# Editing a nanobody against a putative quinol monooxygenase

A single arginine stands out among the mostly nonpolar and acidic residues of a site on a putative quinol monooxygenase from Sphingomonadaceae. The binder is a 118-residue nanobody with three binding loops, CDR1 to CDR3. Every statement about binding rests on a computer's assessment of a predicted interface, so neither structures nor outcomes are measured.

Target: MPDLQHGSIATLIEFTVDVARLDEFLAYMAEVAPGTRSFAGNLGFWTYADPENPAHVVHHVAWDSLASQLRYMEWRESTGVFDMIRSFIIEGPQLTYWQLTDIY

Starting nanobody: QVQLVETGGGLVQPGGSLKLSCAASGSISDIFHTGWYRQAPGKQRELVATMLEGLTEVSEDSVKGRFTISRDNAKNTVYLQMNSLKPEDTAVYYCNALPFKYGFNRYWGQGTQVTVSS

Here is the predicted structure of the unmutated complex.
């Protein structure tokens, strides 16, 4: 595993999927998520769900640099994966970007 | 709908400078994540520099110290300052942006030609 370090970039993506399509969404994510983890510069990909609403999720993706994150986004846009993911979404997405400063 | 337009390209001698502009218009709150790319004839498009919320990064070793990305929020415009230009910098330069709160869609400009030749 490449190491998280000072200057690593975290993307947090919060959204709610159509509950009627949740199983389809999860199956699609299982198909495409390995490509994210194997993409150059990826440091991790964690998915979270609201315990009281499993259709309300957060994706946490870590990158070694801005360049890696941007190249990844260009790749996913060109393959249509982001368009497919958006088709499941009924609220959001809300995206925030963070720079890792300290590890304890 | 967001539109991006690059300007500032042209013919310049080796050692010269150009400043490219990428102006955003349409329904946009800000330019949060942007990048400059270039594509030389017969080559794949490559990332040159990025900017995220004021954090900048020059992605190509060959342009480090020569290229600087910056932003003017009042004009919704991102710039690429290119100094000490070399013939290998000849390419079509493109910008893109991922506006906050518009989801995953990225917008691309049409490109501007930069030619560095004696």
């Amino acid at each position: 595993m490449p190491d998280l370090q000072h200057g690593s970039i975290a993307t947090l993506i919060e959204f709610t999927v159509d509950v009627a399509r949740l199983d389809e969404f999860l199956a699609y994510m299982a198909e495409v998520a390995p490509g994210t983890r194997s993409f150059a510069g990826n440091l991790g990909f964690w998915t979270y769900a609201d315990p009281e609403n499993p259709a309300h999720v957060v994706h946490h993706v870590a990158w070694d640099s801005l360049a890696s994150q941007l190249r990844y986004m260009e790749w996913r846009e060109s393959t249509g994966v982001f368009d497919m993911i958006r088709s499941f979404i009924i609220e959001g997405p809300q995206l925030t970007y963070w720079q890792l400063t300290d590890i304890y | 709908q967001v539109q991006l337009v690059e300007t500032g390209g042209g013919l310049v001698q080796p050692g010269g400078s150009l400043k490219l502009s990428c102006a955003a218009s349409g329904s946009i709150s800000d330019i949060f994540h942007t990048g400059w790319y270039r594509q030389a004839p017969g080559k794949q498009r490559e990332l040159v520099a990025t900017m995220l919320e004021g954090l900048t990064e020059v992605s190509e070793d060959s342009v480090k110290g020569r290229f600087t990305i910056s932003r003017d929020n009042a004009k919704n415009t991102v710039y690429l300052q290119m100094n000490s230009l070399k013939p290998e910098d000849t390419a079509v330069y493109y910008c893109n942006a991922l506006p906050f709160k518009y989801g995953f869609n990225r917008y691309w400009g049409q490109g501007t030609q930069v030619t560095v030749s004696s």

Residues are numbered sequentially along each chain, without an antibody numbering scheme. Each step edits the parent, the best nanobody so far. The starting design has no reliable bound pose.

## 1. L52P, F100Y, F104R

L52P in CDR2, with F100Y and F104R in CDR3, is predicted to impair binding. Proline restricts the backbone and the other edits add polarity, but neither design docks convincingly, so contacts offer no explanation.

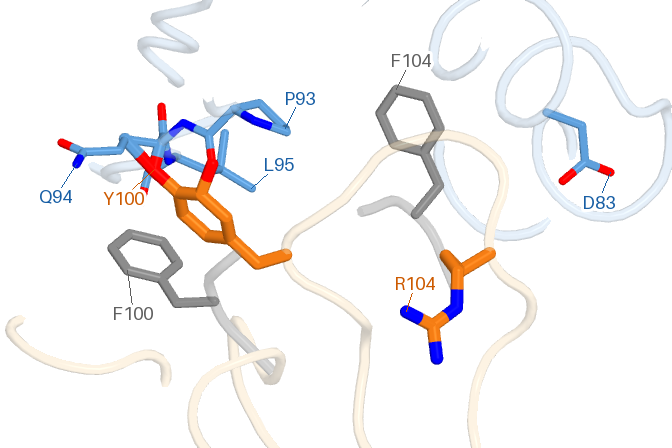
F104R and F100Y near target D83, P93, Q94 and L95, with the parent overlaid on the new pose (old side chains gray, new orange, target blue). Each close-up shows one of several predicted models, with close polar atoms joined by dashes; the text counts only contacts that most of the models share.

## 2. S59F, N96V, F104Y

S59F in CDR2, with N96V and F104Y in CDR3, is predicted to be harmless, though it brings no gain. Two polar side chains become hydrophobic and a ring acquires a hydroxyl, yet the pose stays uncertain.

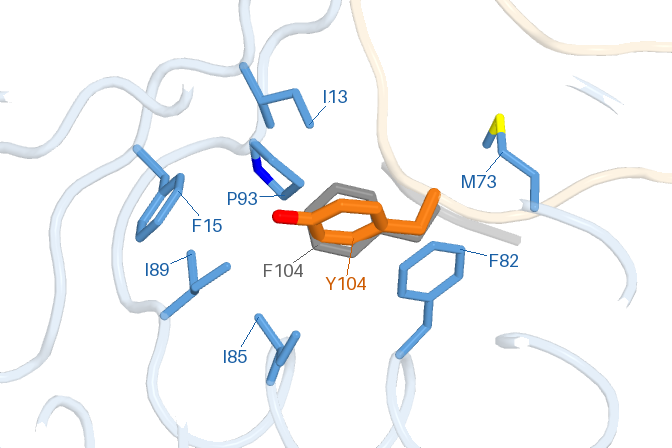
F104Y with target I13, F15, M73, F82, I85, I89 and P93.

## 3. T50N, F104L

Pairing T50N in CDR2 with F104L in CDR3 is expected to reduce affinity. Without a dependable pose, the loss cannot be traced to either the new amide or the missing ring.

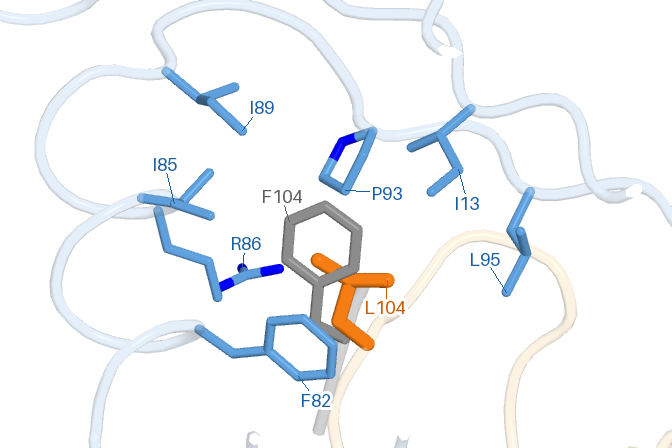
F104L with target I13, F82, I85, R86, I89, P93 and L95.

## 4. T34K, L52F, Y102R, R106K

Spanning all three loops, T34K, L52F, Y102R and R106K are predicted to be harmful. They add positive charge, but the placement remains too uncertain to show whether that matters.

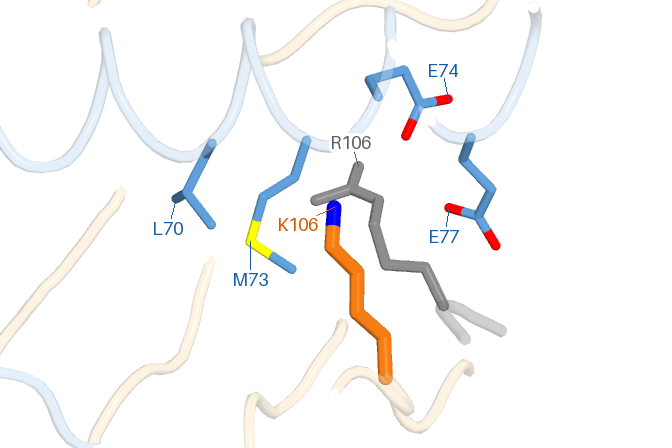
R106K with target L70, M73, E74 and E77.

## 5. F104L, R106H

The CDR3 edits F104L and R106H are predicted to improve binding, and this design becomes the parent. A credible pose emerges, with H106 against target E74 and L104 grazing target E77, both on a helix. F104L also appears in the unfavorable step 3, so its effect may depend on its partner, and neither edit is tested alone.

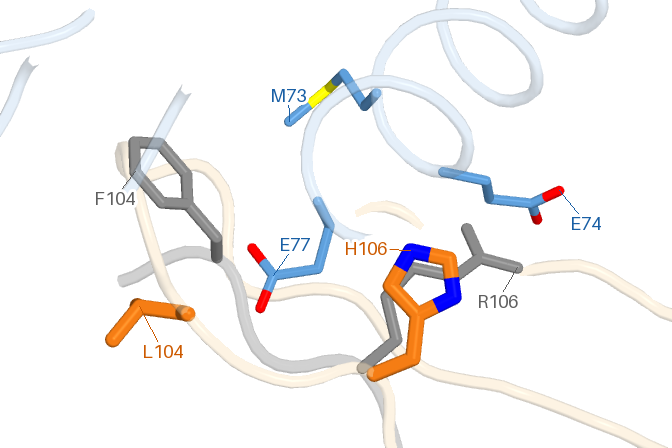
F104L and R106H near target M73, E74 and E77, with the parent overlaid on the new pose.

## 6. H33S, L52Y, N105D

H33S, L52Y and N105D, one edit per loop, are expected to reduce affinity. In the parent, H33 hydrogen-bonds to target Q69 and rests on L70, while L52 lies against target L66 and Y97. The variant has no reliable pose. Plausibly, serine is too small to cover L70, tyrosine crowds its neighbors, or D105 is repelled by target E77, which N105 only brushes.

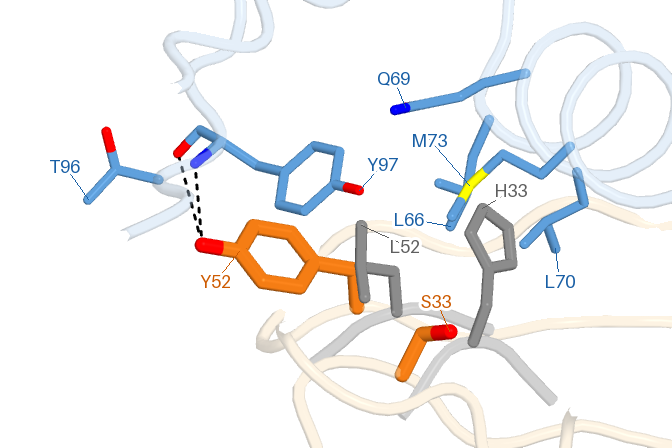
L52Y and H33S with target L66, Q69, L70, M73, T96 and Y97.

## 7. L52N, L98F, Y102I

L52N in CDR2, with L98F and Y102I in CDR3, is expected to leave affinity about the same, and the parent stays. N52 keeps target Y97 but loses L66. I102 holds none of the tyrosine's contacts with target I13, F82, I85 and P93. The larger F98, however, reaches target L70 and E74 as well as M73, which may offset those losses.

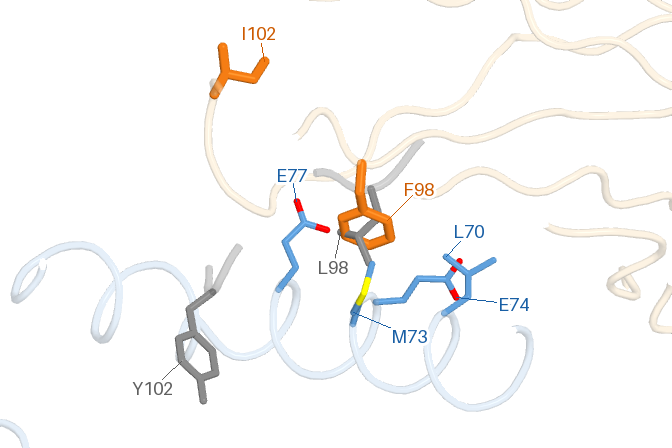
Y102I and L98F near target L70, M73, E74 and E77, with the parent overlaid on the new pose.

## 8. L52N, L55R

Two CDR2 edits, L52N and L55R, are predicted to impair binding. The parent's leucines cover target L66, Y97 and Q99, whereas the variant cannot be placed with confidence. L52N is tolerated with different partners in step 7, so suspicion falls tentatively on the long, charged R55.

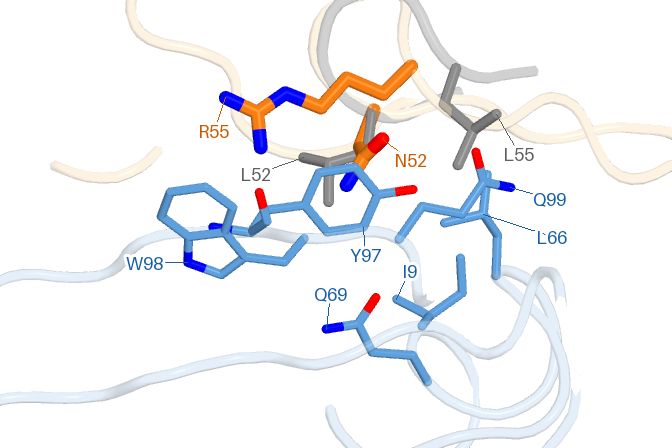
L52N and L55R with target I9, L66, Q69, Y97, W98 and Q99, the variant overlaid on the parent's pose.

## 9. F32D, L55I, K101D

F32D, L55I and K101D are predicted to be helpful, and all three carry forward. In CDR3, K101 only skims target L95, but D101 forms a salt bridge and a backbone hydrogen bond with target R86. In CDR2, the branched I55 adds target I9 and L66 to the existing Q99 contact. In CDR1, D32 meets target Y97, where F32 has no stable partner. Charge pairing and broader nonpolar contact may both contribute.

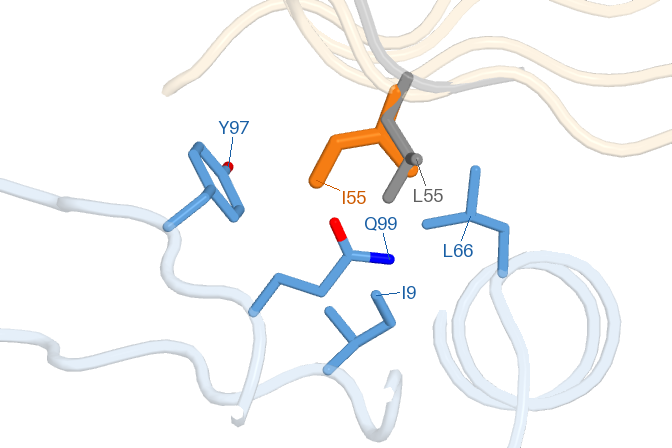
L55I with target I9, L66, Y97 and Q99.

## 10. Y102F, G103R

Y102F and G103R in CDR3 are predicted to be neutral and are not retained here. F102 stays among target I13, I85, I89 and P93. It trades packing on target F15 and F82, and the hydroxyl's bond to H59, for packing and a backbone hydrogen bond with R86. Replacing a glycine that has little contact, R103 leans on target R86 but brings like charges together. Gains and costs appear to cancel.

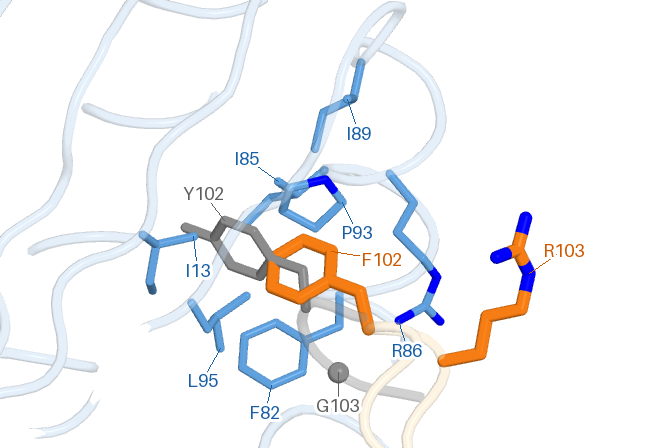
Y102F and G103R with target I13, F82, I85, R86, I89, P93 and L95.

## 11. D32T, H33Y, T50R

D32T and H33Y in CDR1, with T50R in CDR2, are expected to reduce affinity sharply. In the parent, D32 touches target Y97, H33 fits against Q69, L70 and M73, and T50 sits on L66. No trustworthy pose survives, perhaps because tyrosine and arginine are too bulky for this helical face.

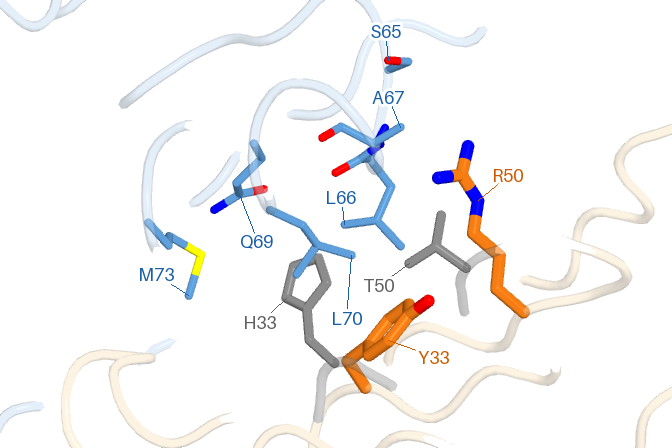
H33Y and T50R with target S65, L66, A67, Q69, L70 and M73.

## 12. L52A, E53G, Y102F, G103R

Combining L52A and E53G in CDR2 with Y102F and G103R is predicted to improve binding greatly, giving a new parent. The CDR3 pair alone is neutral in step 10, which points to the CDR2 pair, at least in this combination.

Both CDR2 residues shrink: A52 keeps target Y97 but releases L66, and G53 scarcely reaches the Y97 that E53 packs against. Meanwhile, binder I31 gains target L95 and Y97, and binder H33 gains L66. Removing bulk may let the neighboring CDR1 settle differently. F102 stays in its hydrophobic pocket, with R103 against target R86.

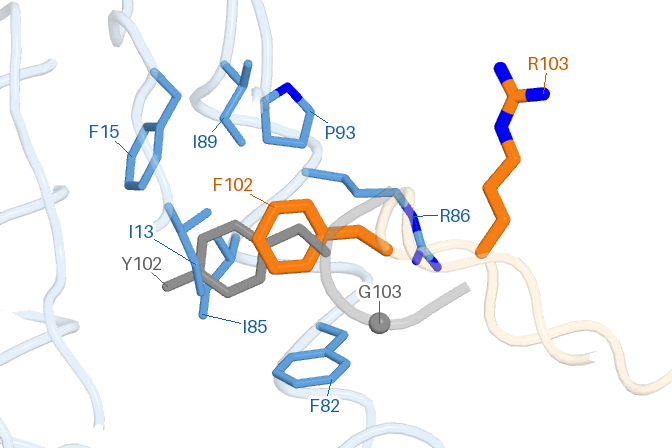
Y102F and G103R with target I13, F15, F82, I85, R86, I89 and P93.

## 13. I31D, T50E, I55L

No appreciable change in affinity is expected from I31D in CDR1 with T50E and I55L in CDR2, so the parent stands. D31 exchanges target L95 and Y97 for T96, E50 keeps target L66 but loses L70, and L55 swaps target L66 for W98. New CDR3 packing on target F15, E74 and P93 may compensate for the lost nonpolar contacts.

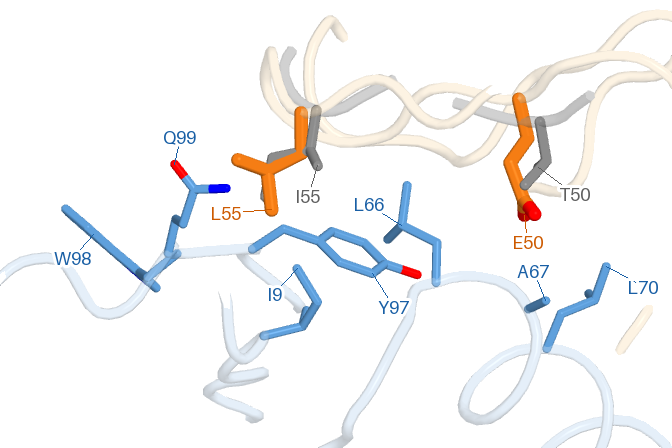
I55L and T50E with target I9, L66, A67, L70, Y97, W98 and Q99.

## 14. H33V, V58I, P99K

H33V, V58I and P99K, one in each loop, are expected to enhance affinity substantially and are carried forward. V33 packs on target L70 and Y97, giving up the histidine's hydrogen bonds to Q69 and Y97 and its contact with L66 and M73. Binder positions 58 and 99 make no lasting target contact before or after.

Elsewhere, A52 reaches target L66, I55 gains W98 and D101 gains P93, while binder I31 and L98 lose contacts. A compact valine may fit better, or removing proline may relax CDR3, but the contacts do not account for so large a gain.

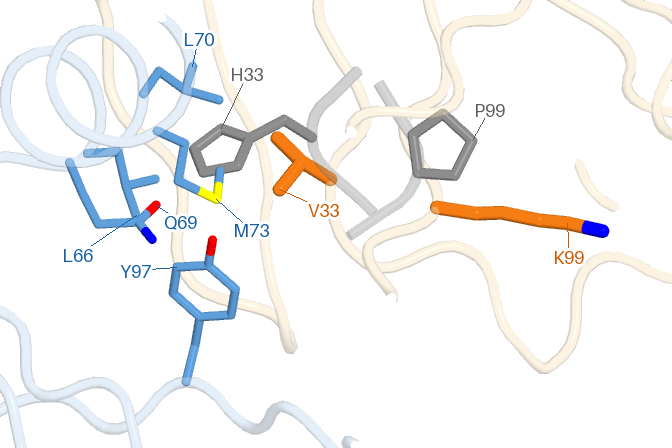
H33V and P99K with target L66, Q69, L70, M73 and Y97.

## 15. S59I, F100L, F102V

S59I in CDR2, with F100L and F102V in CDR3, is predicted to be very harmful. Binder position 59 only grazes target A67 either way. L100 keeps target L95 but loses M73, F82 and P93. V102 merely brushes target R86, vacating the pocket of I13, F15, F82, I85, I89 and P93. Losing both rings is the likely cause, despite new salt bridges from R103 to target E77 and D83.

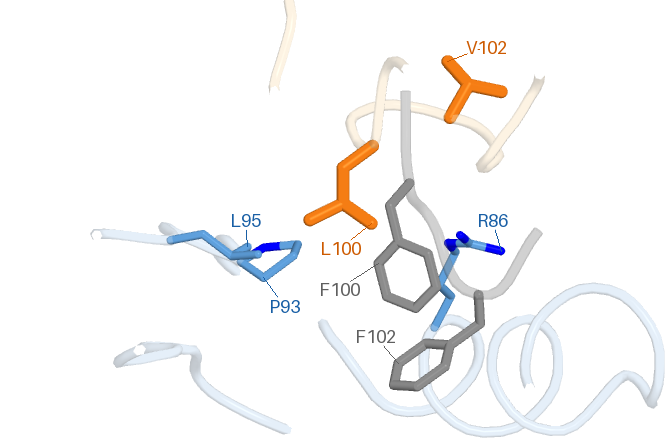
F102V and F100L near target R86, P93 and L95, with the parent overlaid on the new pose.

## 16. D32L, E57D, L104Q

D32L, E57D and L104Q are predicted to impair binding severely. In CDR1, L32 adds target Y97 to its L95 contact. In CDR2, the shorter D57 loses contact with target S65 and the glutamate's hydrogen bonds to the backbone of L66 and A67. In CDR3, Q104 gains hydrogen bonds to target M73 and E77 but stops packing on E74 and F82. Either loss could explain the decline.

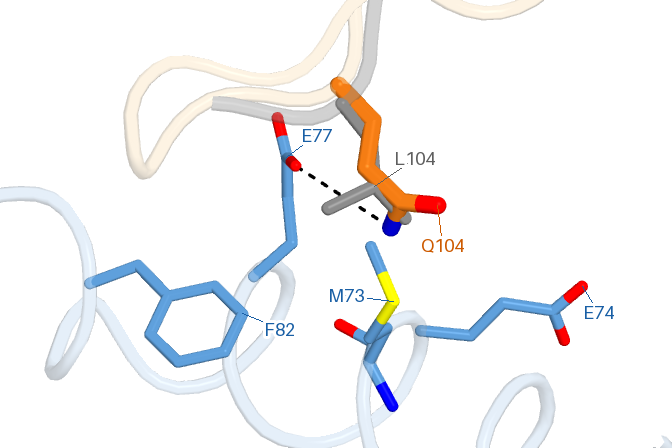
L104Q with target M73, E74, E77 and F82.

## What the predictions favor

The best design comes from step 14 and carries the edits of steps 5, 9, 12 and 14. Its modelled interface is confident, and it is predicted to bind far better than the starting nanobody.

Final nanobody: QVQLVETGGGLVQPGGSLKLSCAASGSISDIDVTGWYRQAPGKQRELVATMAGGITEISEDSVKGRFTISRDNAKNTVYLQMNSLKPEDTAVYYCNALKFDFRLNHYWGQGTQVTVSS

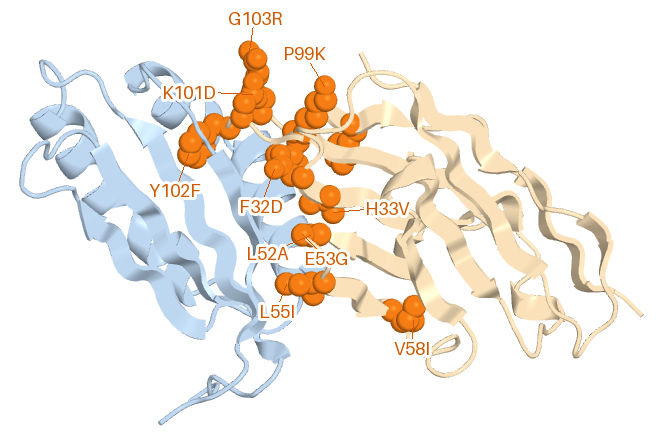
The final complex, with the target pale blue, the binder pale orange and side chains that differ from the start as orange spheres.

The predictions favor hydrophobic side chains in CDR3: F102 in the pocket around target I13, F15, I85 and I89, F100 across target M73, F82, P93 and L95, and L104 against the helix bearing target M73 and E77. Beside them, acidic D101 pairs with target R86, while the like charge of R103 is tolerated.

Around target L66, L70 and Y97, the models prefer compact residues: V33, T50, A52 with its neighbor G53, and I55, which extends to target I9, W98 and Q99. E57 appears to need its full length to reach the backbone of target L66 and A67.

Since every step combines edits, these preferences are inferences. They argue against bulky aromatics at binder positions 33 and 52, arginine at 50 or 55, removing both rings at 100 and 102, and trading the nonpolar packing of L104 for hydrogen bonds.